Side-chain substitutions in a minibinder against a phosphoesterase

The target was a phosphoesterase from Isachenkonia alkalipeptolytica.

Target sequence: MEILEVKNVKIAILGDSHNHLEILDQLHEENRFQGVELILHTGDMCNDGSYLEDLTGIKVIGVKGNADPVYTACESEVVLELEGYKIFLTHGHRYGVKGSNDRLFYRGKEIGADIVVFGHSHIPLTVEEENMLLLNPGSIGFPRGLSKKSYGIVTLGDNIKVDLVEMED

Starting minibinder, 66 residues: QGPLRVAYDDDDYVIAYRERGRIAIIYVFDRDGNQLDRFPVRLEELPEALAAHRAHYLALAEAARQ

Here is the predicted structure of the unmutated complex.
């Protein structure tokens, strides 16, 4: 009888950092990414993710948001597969997510995504519908409404576990 | 971390950068030497990014004269 080794993969999700590099420094200094194998950045600005990769040594996959400069080399959208899950990463601005998640939901279903990761609204959200998770980590830089600066930790294994983390003040 | 290098020394603003690993940090200073802004970029983006940020700040200077 062989023992199969099952390993959970921890990823971090953040975005809408809008050049607030000091908060990224703080996340690193506070060891907020311990055990994280991959970081997804939802854009605004994708190169804040490049900064975070250089700072932490953790691979970052980012996308362009609506405020990213035209010179930004990041893709507009990314589909990746991790631990048997299909993850659709987009900023969300092309789907009108400030008004409704309907277009983003249908796009996620068209792709066959298990997880849709997006931003743009600066408001954190976790919603599961029809076996597809929609996840917005909120804004690590400049939250809106009554929300606080936030990011997400997602653990991929037999199940998807999501932890939306709020920063103090 | 590399030395700070001046890319543009215009009438109203100085644009400089510092290379760091696989990225650079672009800085914008006023004529008094106060840091107004900074932008991380990938090294392959650096020439276009310097030009774009210069164009933006030149436009801000022009708007301020009105």
């Amino acid at each position: 009888m062989e023992i199969l080794e099952v390993k959970n993969v921890k990823i971090a999700i953040l975005g809408d950092s809008h050049n607030h590099l000091e908060i990224l420094d703080q996340l690193h200094e506070e060891n907020r990414f311990q055990g994280v194998e991959l970081i997804l950045h939802t854009g605004d600005m994708c190169n804040d993710g490049s900064y975070l990769e250089d700072l932490t040594g953790i691979k970052v996959i980012g996308v362009k948001g609506n405020a990213d400069p035209v010179y930004t080399a990041c893709e507009s959208e990314v589909v990746l597969e991790l631990e048997g899950y299909k993850i659709f990463l987009t900023h969300g601005h092309r789907y009108g997510v400030k008004g409704s998640n309907d277009r983003l939901f249908y796009r996620g279903k068209e792709i066959g995504a298990d997880i849709v990761v997006f931003g743009h609204s600066h408001i954190p959200l976790t919603v599961e519908e029809e076996n597809m998770l929609l996840l917005n980590p909120g804004s690590i830089g400049f939250p809106r409404g009554l929300s606080k600066k936030s990011y997400g930790i997602v653990t991929l294994g037999d199940n998807i576990k999501v932890d939306l983390v709020e920063m103090e003040d | 971390q590399g030395p700070l290098r001046v890319a543009y020394d215009d009438d109203d603003y100085v644009i400089a950068y510092r290379e760091r690993g696989r990225i650079a940090i672009i800085y914008v200073f006023d004529r008094d030497g106060n840091q107004l802004d900074r932008f991380p970029v990938r090294l392959e983006e650096l020439p276009e990014a310097l030009a774009a940020h210069r164009a933006h700040y030149l436009a801000l200077a022009e708007a301020a004269r009105q």

Every structure here was modelled, and every gain, loss or preservation of binding was computed rather than measured.

1. The first substitution was E45H, in the binder's first helix. E45 hydrogen-bonded to the target's N47 and the backbone of its A73, and lay against Y71, T72 and A73. The variant was predicted to bind far less tightly than the starting design, which remained the incumbent. No reliable docked arrangement emerged. A carboxylate can accept several hydrogen bonds at once, and a bulkier, mostly neutral imidazole probably could not take over that job.

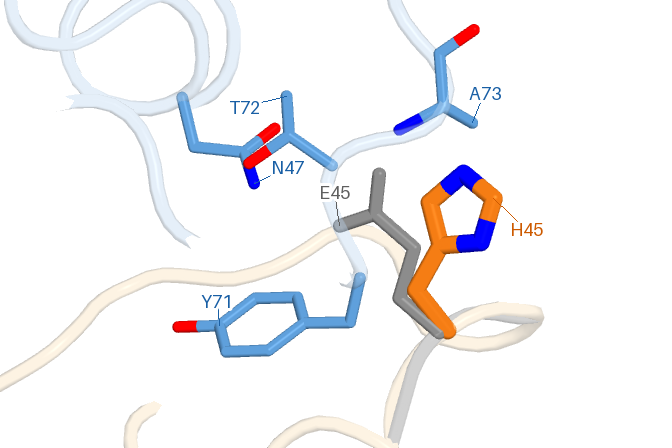
Binder substitution E45H, overlaid on the starting pose near N47, Y71, T72 and A73, with the old side chain gray, the new one orange and target residues blue. The close-ups each come from a single predicted structure, whose polar contacts are dashed; the text goes by what most predictions agree on, which may be fewer bonds.

2. H53L altered the same helix, at a histidine that both packed against the target's Y71 and hydrogen-bonded to it. The substitution sharply weakened predicted binding and was dropped. The leucine made no lasting contact with the target, and binder A52 also lost touch with Y71. A new salt bridge from binder R22 to target E53 did not compensate. Leucine has neither a flat ring nor a polar atom, so it apparently loosened the helix's hold on the tyrosine.

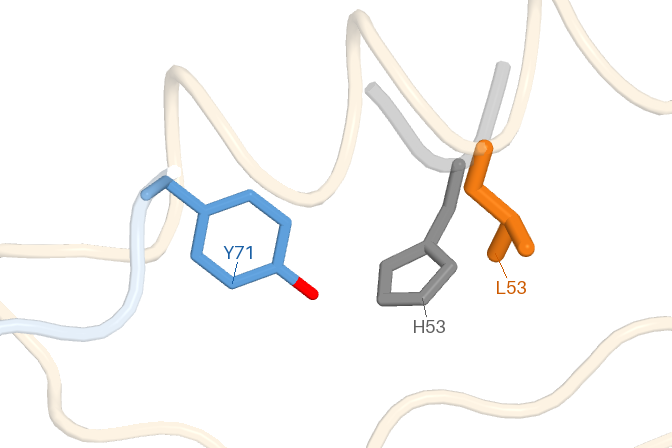
Binder substitution H53L beside target Y71.

3. I25V removed a methyl group from a residue in the binder's third strand that rested on the target's Y51. In the prediction, the binder with I25V roughly matched the incumbent, which was retained. The valine no longer packed on Y51 and only grazed target L21, while binder R20 gained a hydrogen bond to Y51. Either the isoleucine's contact was worth little or the new bond offset its loss.

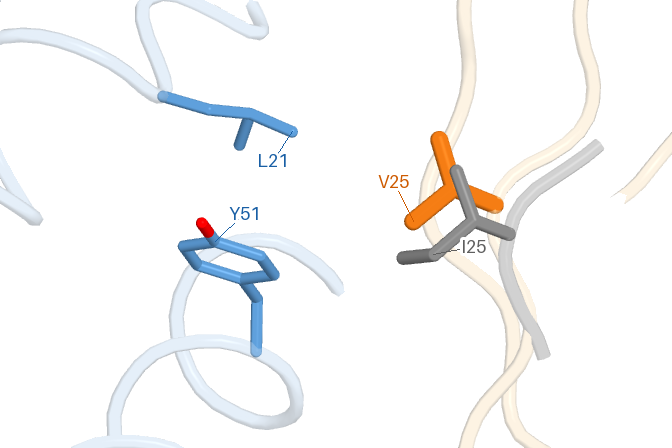
Binder substitution I25V with target L21 and Y51.

4. H53E put a carboxylate in place of the binder imidazole that packed and hydrogen-bonded against target Y71. This variant was computed to bind much less tightly than the incumbent and was set aside. It could not be placed on the target with confidence. Glutamate can accept a hydrogen bond from a tyrosine, so, taken with the leucine result, this suggested that neither polarity nor hydrophobic bulk alone could replace the histidine.

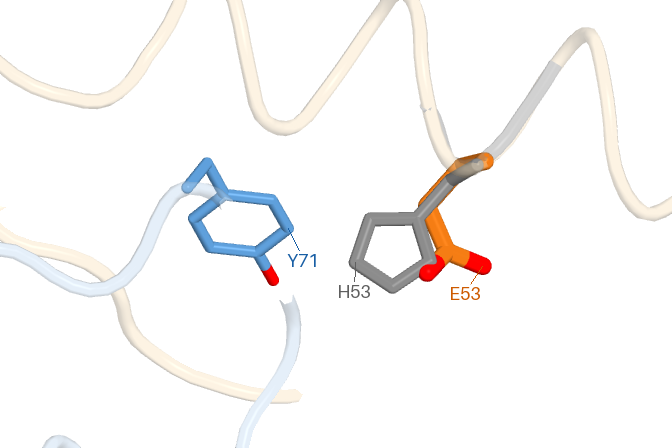
Binder substitution H53E, overlaid on the incumbent's pose next to target Y71.

5. I23R changed a third-strand residue of the binder that lay across S50, Y51 and D54 on a target helix. The substitution caused a large fall in predicted binding, and the isoleucine stayed. The model settled on no convincing complex. Although arginine might in principle have paired with D54, the position probably needed a compact hydrophobic group fitted against the helix, which a long, charged chain would supply poorly.

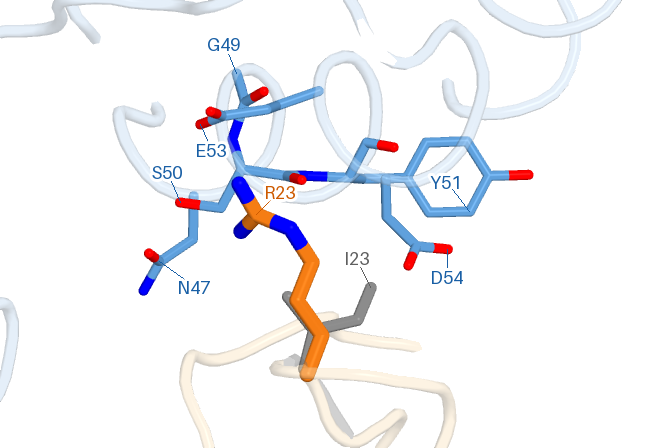
Binder substitution I23R, overlaid on the incumbent's pose among target N47, S50, Y51, E53 and D54.

6. E45D kept the charge but took a methylene out of the binder glutamate that reached the target's N47 and A73 backbone. The binder with E45D was predicted to underperform the incumbent by a wide margin and was not kept. Its position on the target was uncertain. Negative charge was evidently not enough, and the shorter side chain probably could not deliver its carboxylate to the same partners.

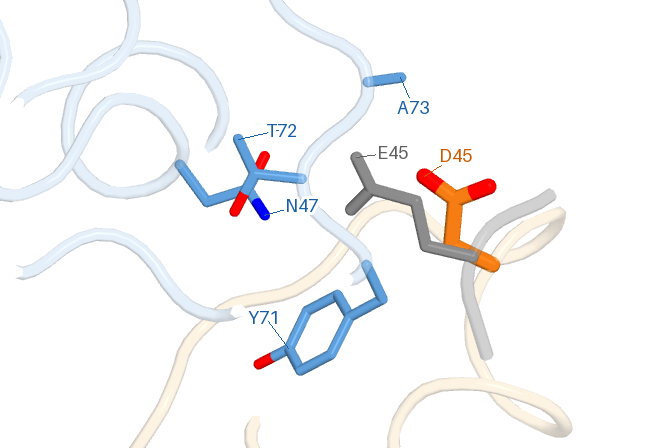
Binder substitution E45D with target N47, Y71, T72 and A73.

7. E45A cut the same binder glutamate back to a methyl group, removing the atoms that bonded to target N47 and A73. The variant was expected to bind far less tightly than the incumbent, and E45 was retained. Again there was no dependable binding mode. Since alanine was unlikely to clash with anything, the three replacements together pointed to the loss of glutamate's own interactions, which seemed to require both its length and its carboxylate.

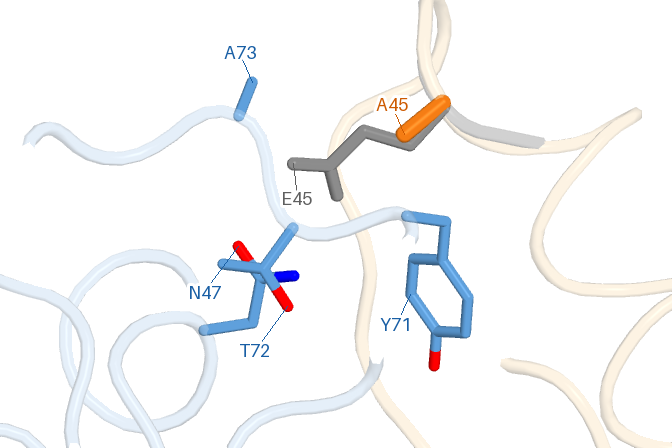
Binder substitution E45A, overlaid on the incumbent's pose near target N47, Y71, T72 and A73.

8. R38Q lay in the binder's fourth strand, where the arginine leaned on target L21 and formed a salt bridge with target E22. The substitution improved predicted binding, and this variant became the incumbent. The glutamine stayed against L21, hydrogen-bonded to E22 and added a hydrogen bond to the backbone of target N19. Binder I25 now packed on L21 as well. An amide both donates and accepts hydrogen bonds, and its closer fit here may have been worth more than a salt bridge, which often contributes little at a protein surface.

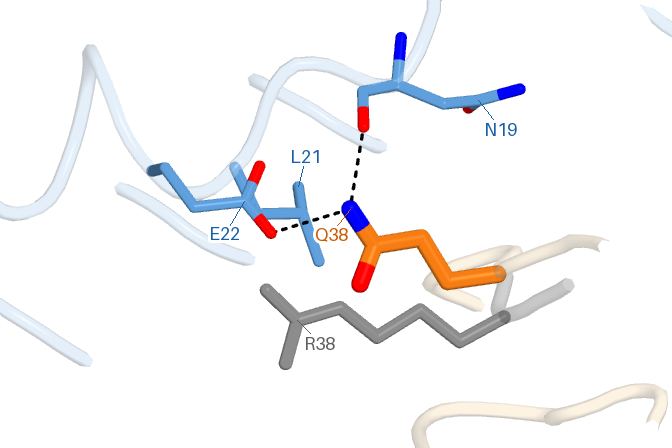
Binder substitution R38Q with target N19, L21 and E22.

9. H53E was next made in the binder carrying Q38, again replacing the histidine that packed and hydrogen-bonded against target Y71. The resulting binder fell far short of the incumbent in the prediction and was discarded. As before, no trustworthy complex was obtained. The gain around target N19 and L21 apparently could not make up for disturbing the separate patch at Y71.

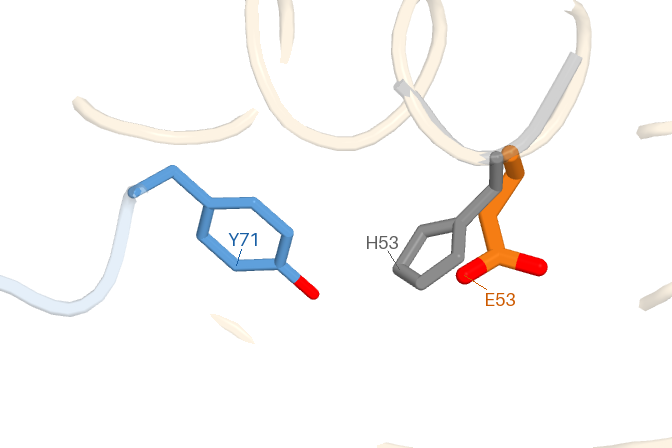
Binder substitution H53E, overlaid on the pose of the Q38 incumbent beside target Y71.

10. E19L exchanged an acidic side chain for a hydrophobic one in the binder's second strand, at a position with no persistent target contact. The variant was predicted to bind about as tightly as the incumbent and was not carried forward. The leucine made no stable contact either. Added hydrophobicity presumably earned nothing because there was no target surface within reach to bury it against.

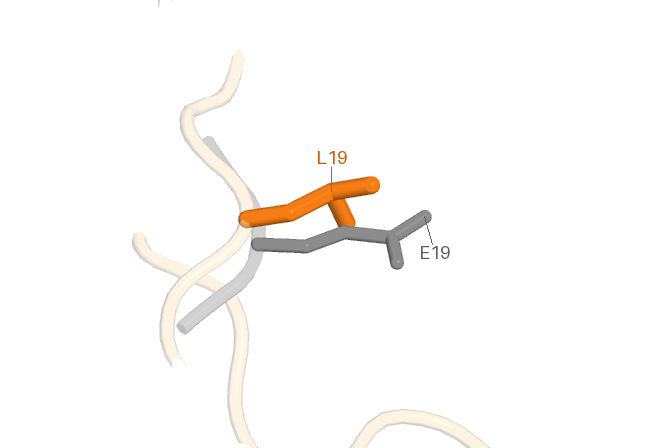
Binder substitution E19L, with no target residue near enough to be drawn.

11. R20N changed the next residue of that binder strand, an arginine that lay on target Y51 and formed a salt bridge with target D54. The substitution greatly weakened computed binding, and the incumbent stood. The variant had no well-defined placement on the target. Asparagine is short and neutral, so it probably could neither cover the tyrosine nor pair with the aspartate. Trading an arginine for an amide had helped at binder position 38, but the lesson did not transfer.

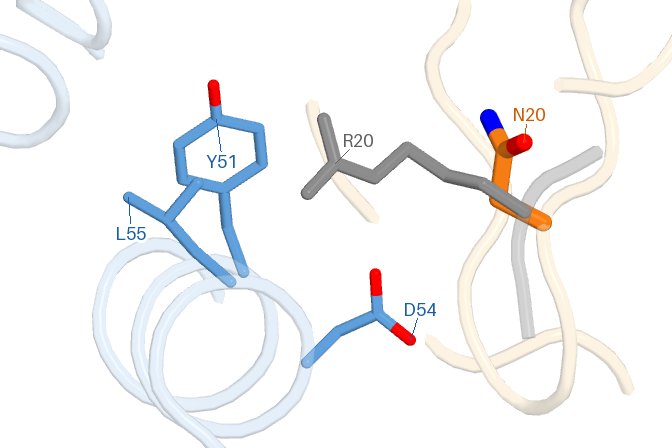
Binder substitution R20N, overlaid on the incumbent's pose near target Y51, D54 and L55.

12. A49E introduced a longer, charged side chain into the binder's first helix, where the alanine's methyl group sat against target Y71. The binder with A49E was predicted to underperform the incumbent badly, so the alanine was kept. The model could not dock it convincingly. A small residue here probably let the tyrosine approach the helix closely, whereas glutamate would have crowded the ring or buried an unpaired charge.

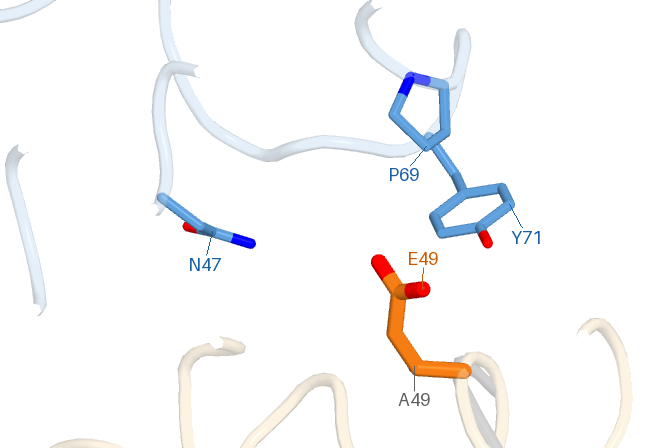
Binder substitution A49E with target N47, P69 and Y71.

13. A52V enlarged another binder alanine touching target Y71, about one helical turn further along. The variant was predicted to bind more tightly than the incumbent and took its place, now carrying both Q38 and V52. The valine packed against the same tyrosine and picked up no new partner. Its extra methyl groups probably filled space beside the ring and buried more nonpolar surface, although the contacts alone did not establish this.

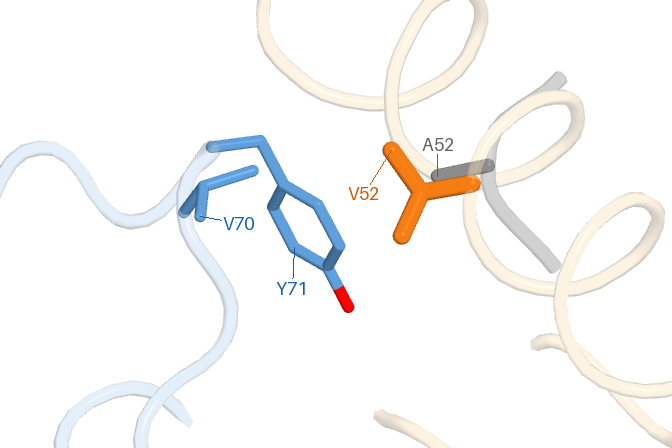
Binder substitution A52V with target V70 and Y71.

14. R42Y replaced a fourth-strand arginine of the binder that hydrogen-bonded to the target's S50. The substitution strongly reduced predicted binding and was rejected. The tyrosine still hydrogen-bonded to S50 and also packed against it, but binder P40 lost its contact with target D48. These small differences did not readily explain so large a drop. The rigid ring may have shifted the strand, or the arginine's charge may have mattered near this acidic stretch of the target.

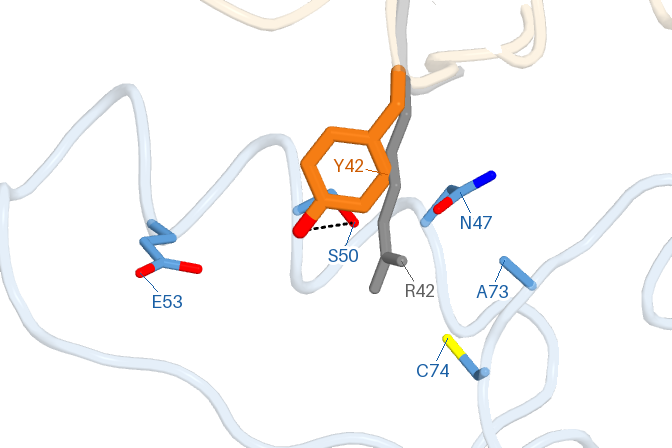
Binder substitution R42Y with target N47, S50, E53, A73 and C74.

15. R20W put a large aromatic group in place of the binder arginine, which in this incumbent packed on target Y51, hydrogen-bonded to it and paired with target D54. The binder with R20W was computed to trail the incumbent by a long way and was not adopted. No credible bound structure resulted. An indole can pack against tyrosine but cannot form a salt bridge, so, as with asparagine, the missing positive charge was a likely cause.

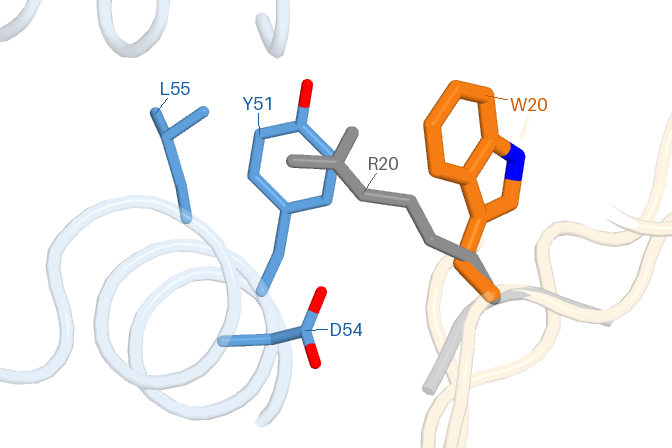
Binder substitution R20W, overlaid on the incumbent's pose near target Y51, D54 and L55.

16. R22Y fell in a binder loop, at an arginine that only brushed the target's D54. The variant was predicted to bind much less tightly than the incumbent, and R22 stayed. Its docking was unresolved, and the loss of so marginal a contact hardly accounted for that. The arginine may have offered longer-range attraction to target E53 and D54, or helped to shape the loop between binder R20 and I23.

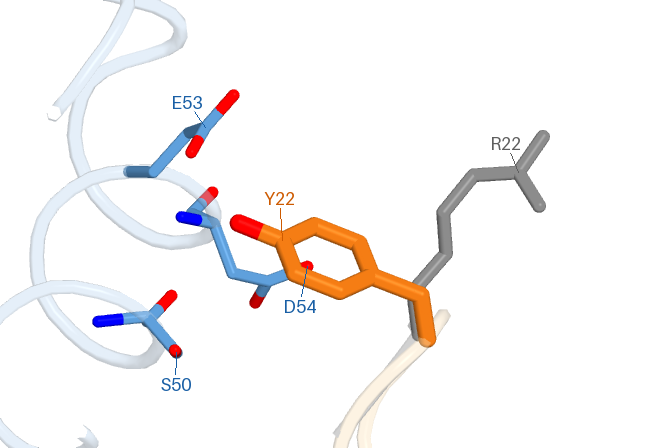
Binder substitution R22Y, overlaid on the incumbent's pose near target S50, E53 and D54.

17. H53Y substituted a larger ring, also capable of hydrogen bonding, for the binder histidine that packed and bonded against target Y71. The substitution severely weakened predicted binding and was not kept. The new tyrosine nevertheless made both kinds of contact with Y71, so the contacts did not explain the loss. With leucine and glutamate also disfavored, the likeliest reading was that the site depended on the particular size and bonding geometry of the imidazole.

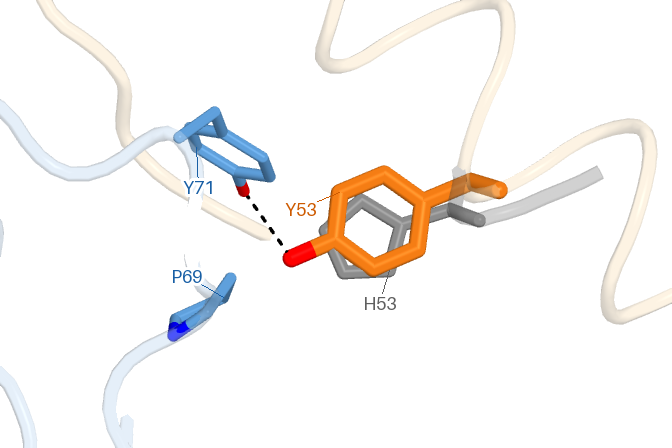
Binder substitution H53Y with target P69 and Y71.

18. R20M placed a long, flexible, uncharged side chain where the binder arginine packed and hydrogen-bonded against target Y51 and formed its salt bridge with D54. The binder with R20M was predicted to perform far below the incumbent, which was retained. It too lacked a reliable placement. Methionine approximates the arginine's aliphatic stem, so this result, alongside asparagine and tryptophan, implicated the charged, hydrogen-bonding guanidinium that all three lacked.

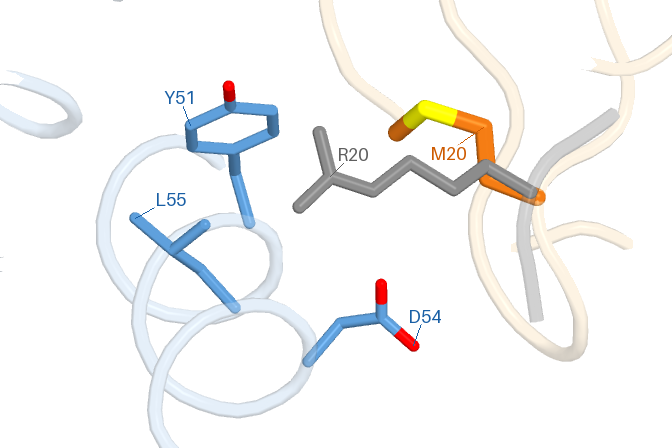
Binder substitution R20M, overlaid on the incumbent's pose near target Y51, D54 and L55.

The best design overall combined R38Q and A52V. It was predicted to bind far better than the starting design, and its interface was modelled with confidence.

Final sequence: QGPLRVAYDDDDYVIAYRERGRIAIIYVFDRDGNQLDQFPVRLEELPEALAVHRAHYLALAEAARQ

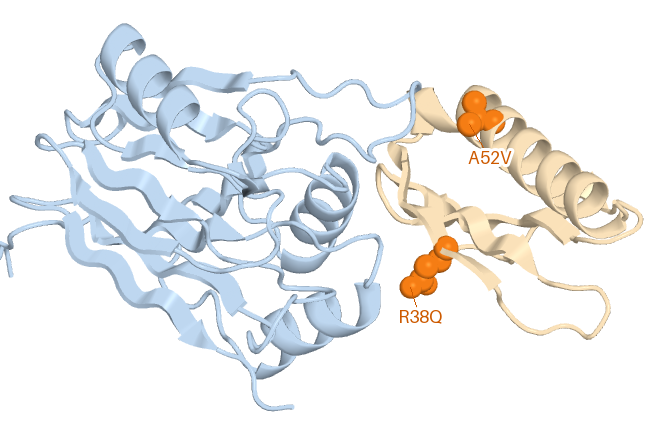
The whole final complex, with the target pale blue, the binder pale orange and the side chains changed from the start, Q38 and V52, as orange spheres.

The predictions favored a binder that gripped two target tyrosines, with well-placed polar bonds around them. Target Y71 was held by binder V41, E45, E48, A49, V52 and H53. Here the preference was for histidine at 53, alanine over glutamate at 49, and valine over alanine at 52. Position 45 called for a full-length glutamate to reach target N47 and the A73 backbone.

Target Y51 and its neighbors were covered by the binder's strands, through I23, I25 and P40. Isoleucine was much preferred to arginine at 23, whereas 25 tolerated valine. Facing the target's S50 to D54 stretch, the models favored keeping the binder's arginines: R20 for Y51 and D54, R42 for S50 and, for less clear reasons, R22. At binder position 38 they preferred a neutral glutamine, lying on target L21 and bonding to E22 and the N19 backbone.

The predictions argued against putting new charges into close-packed positions, replacing the arginines at 20, 22 and 42 with aromatics, or assuming that a similar side chain would do, as with aspartate at 45 or tyrosine at 53. A hydrophobic residue out of the target's reach, as at binder position 19, brought no predicted benefit.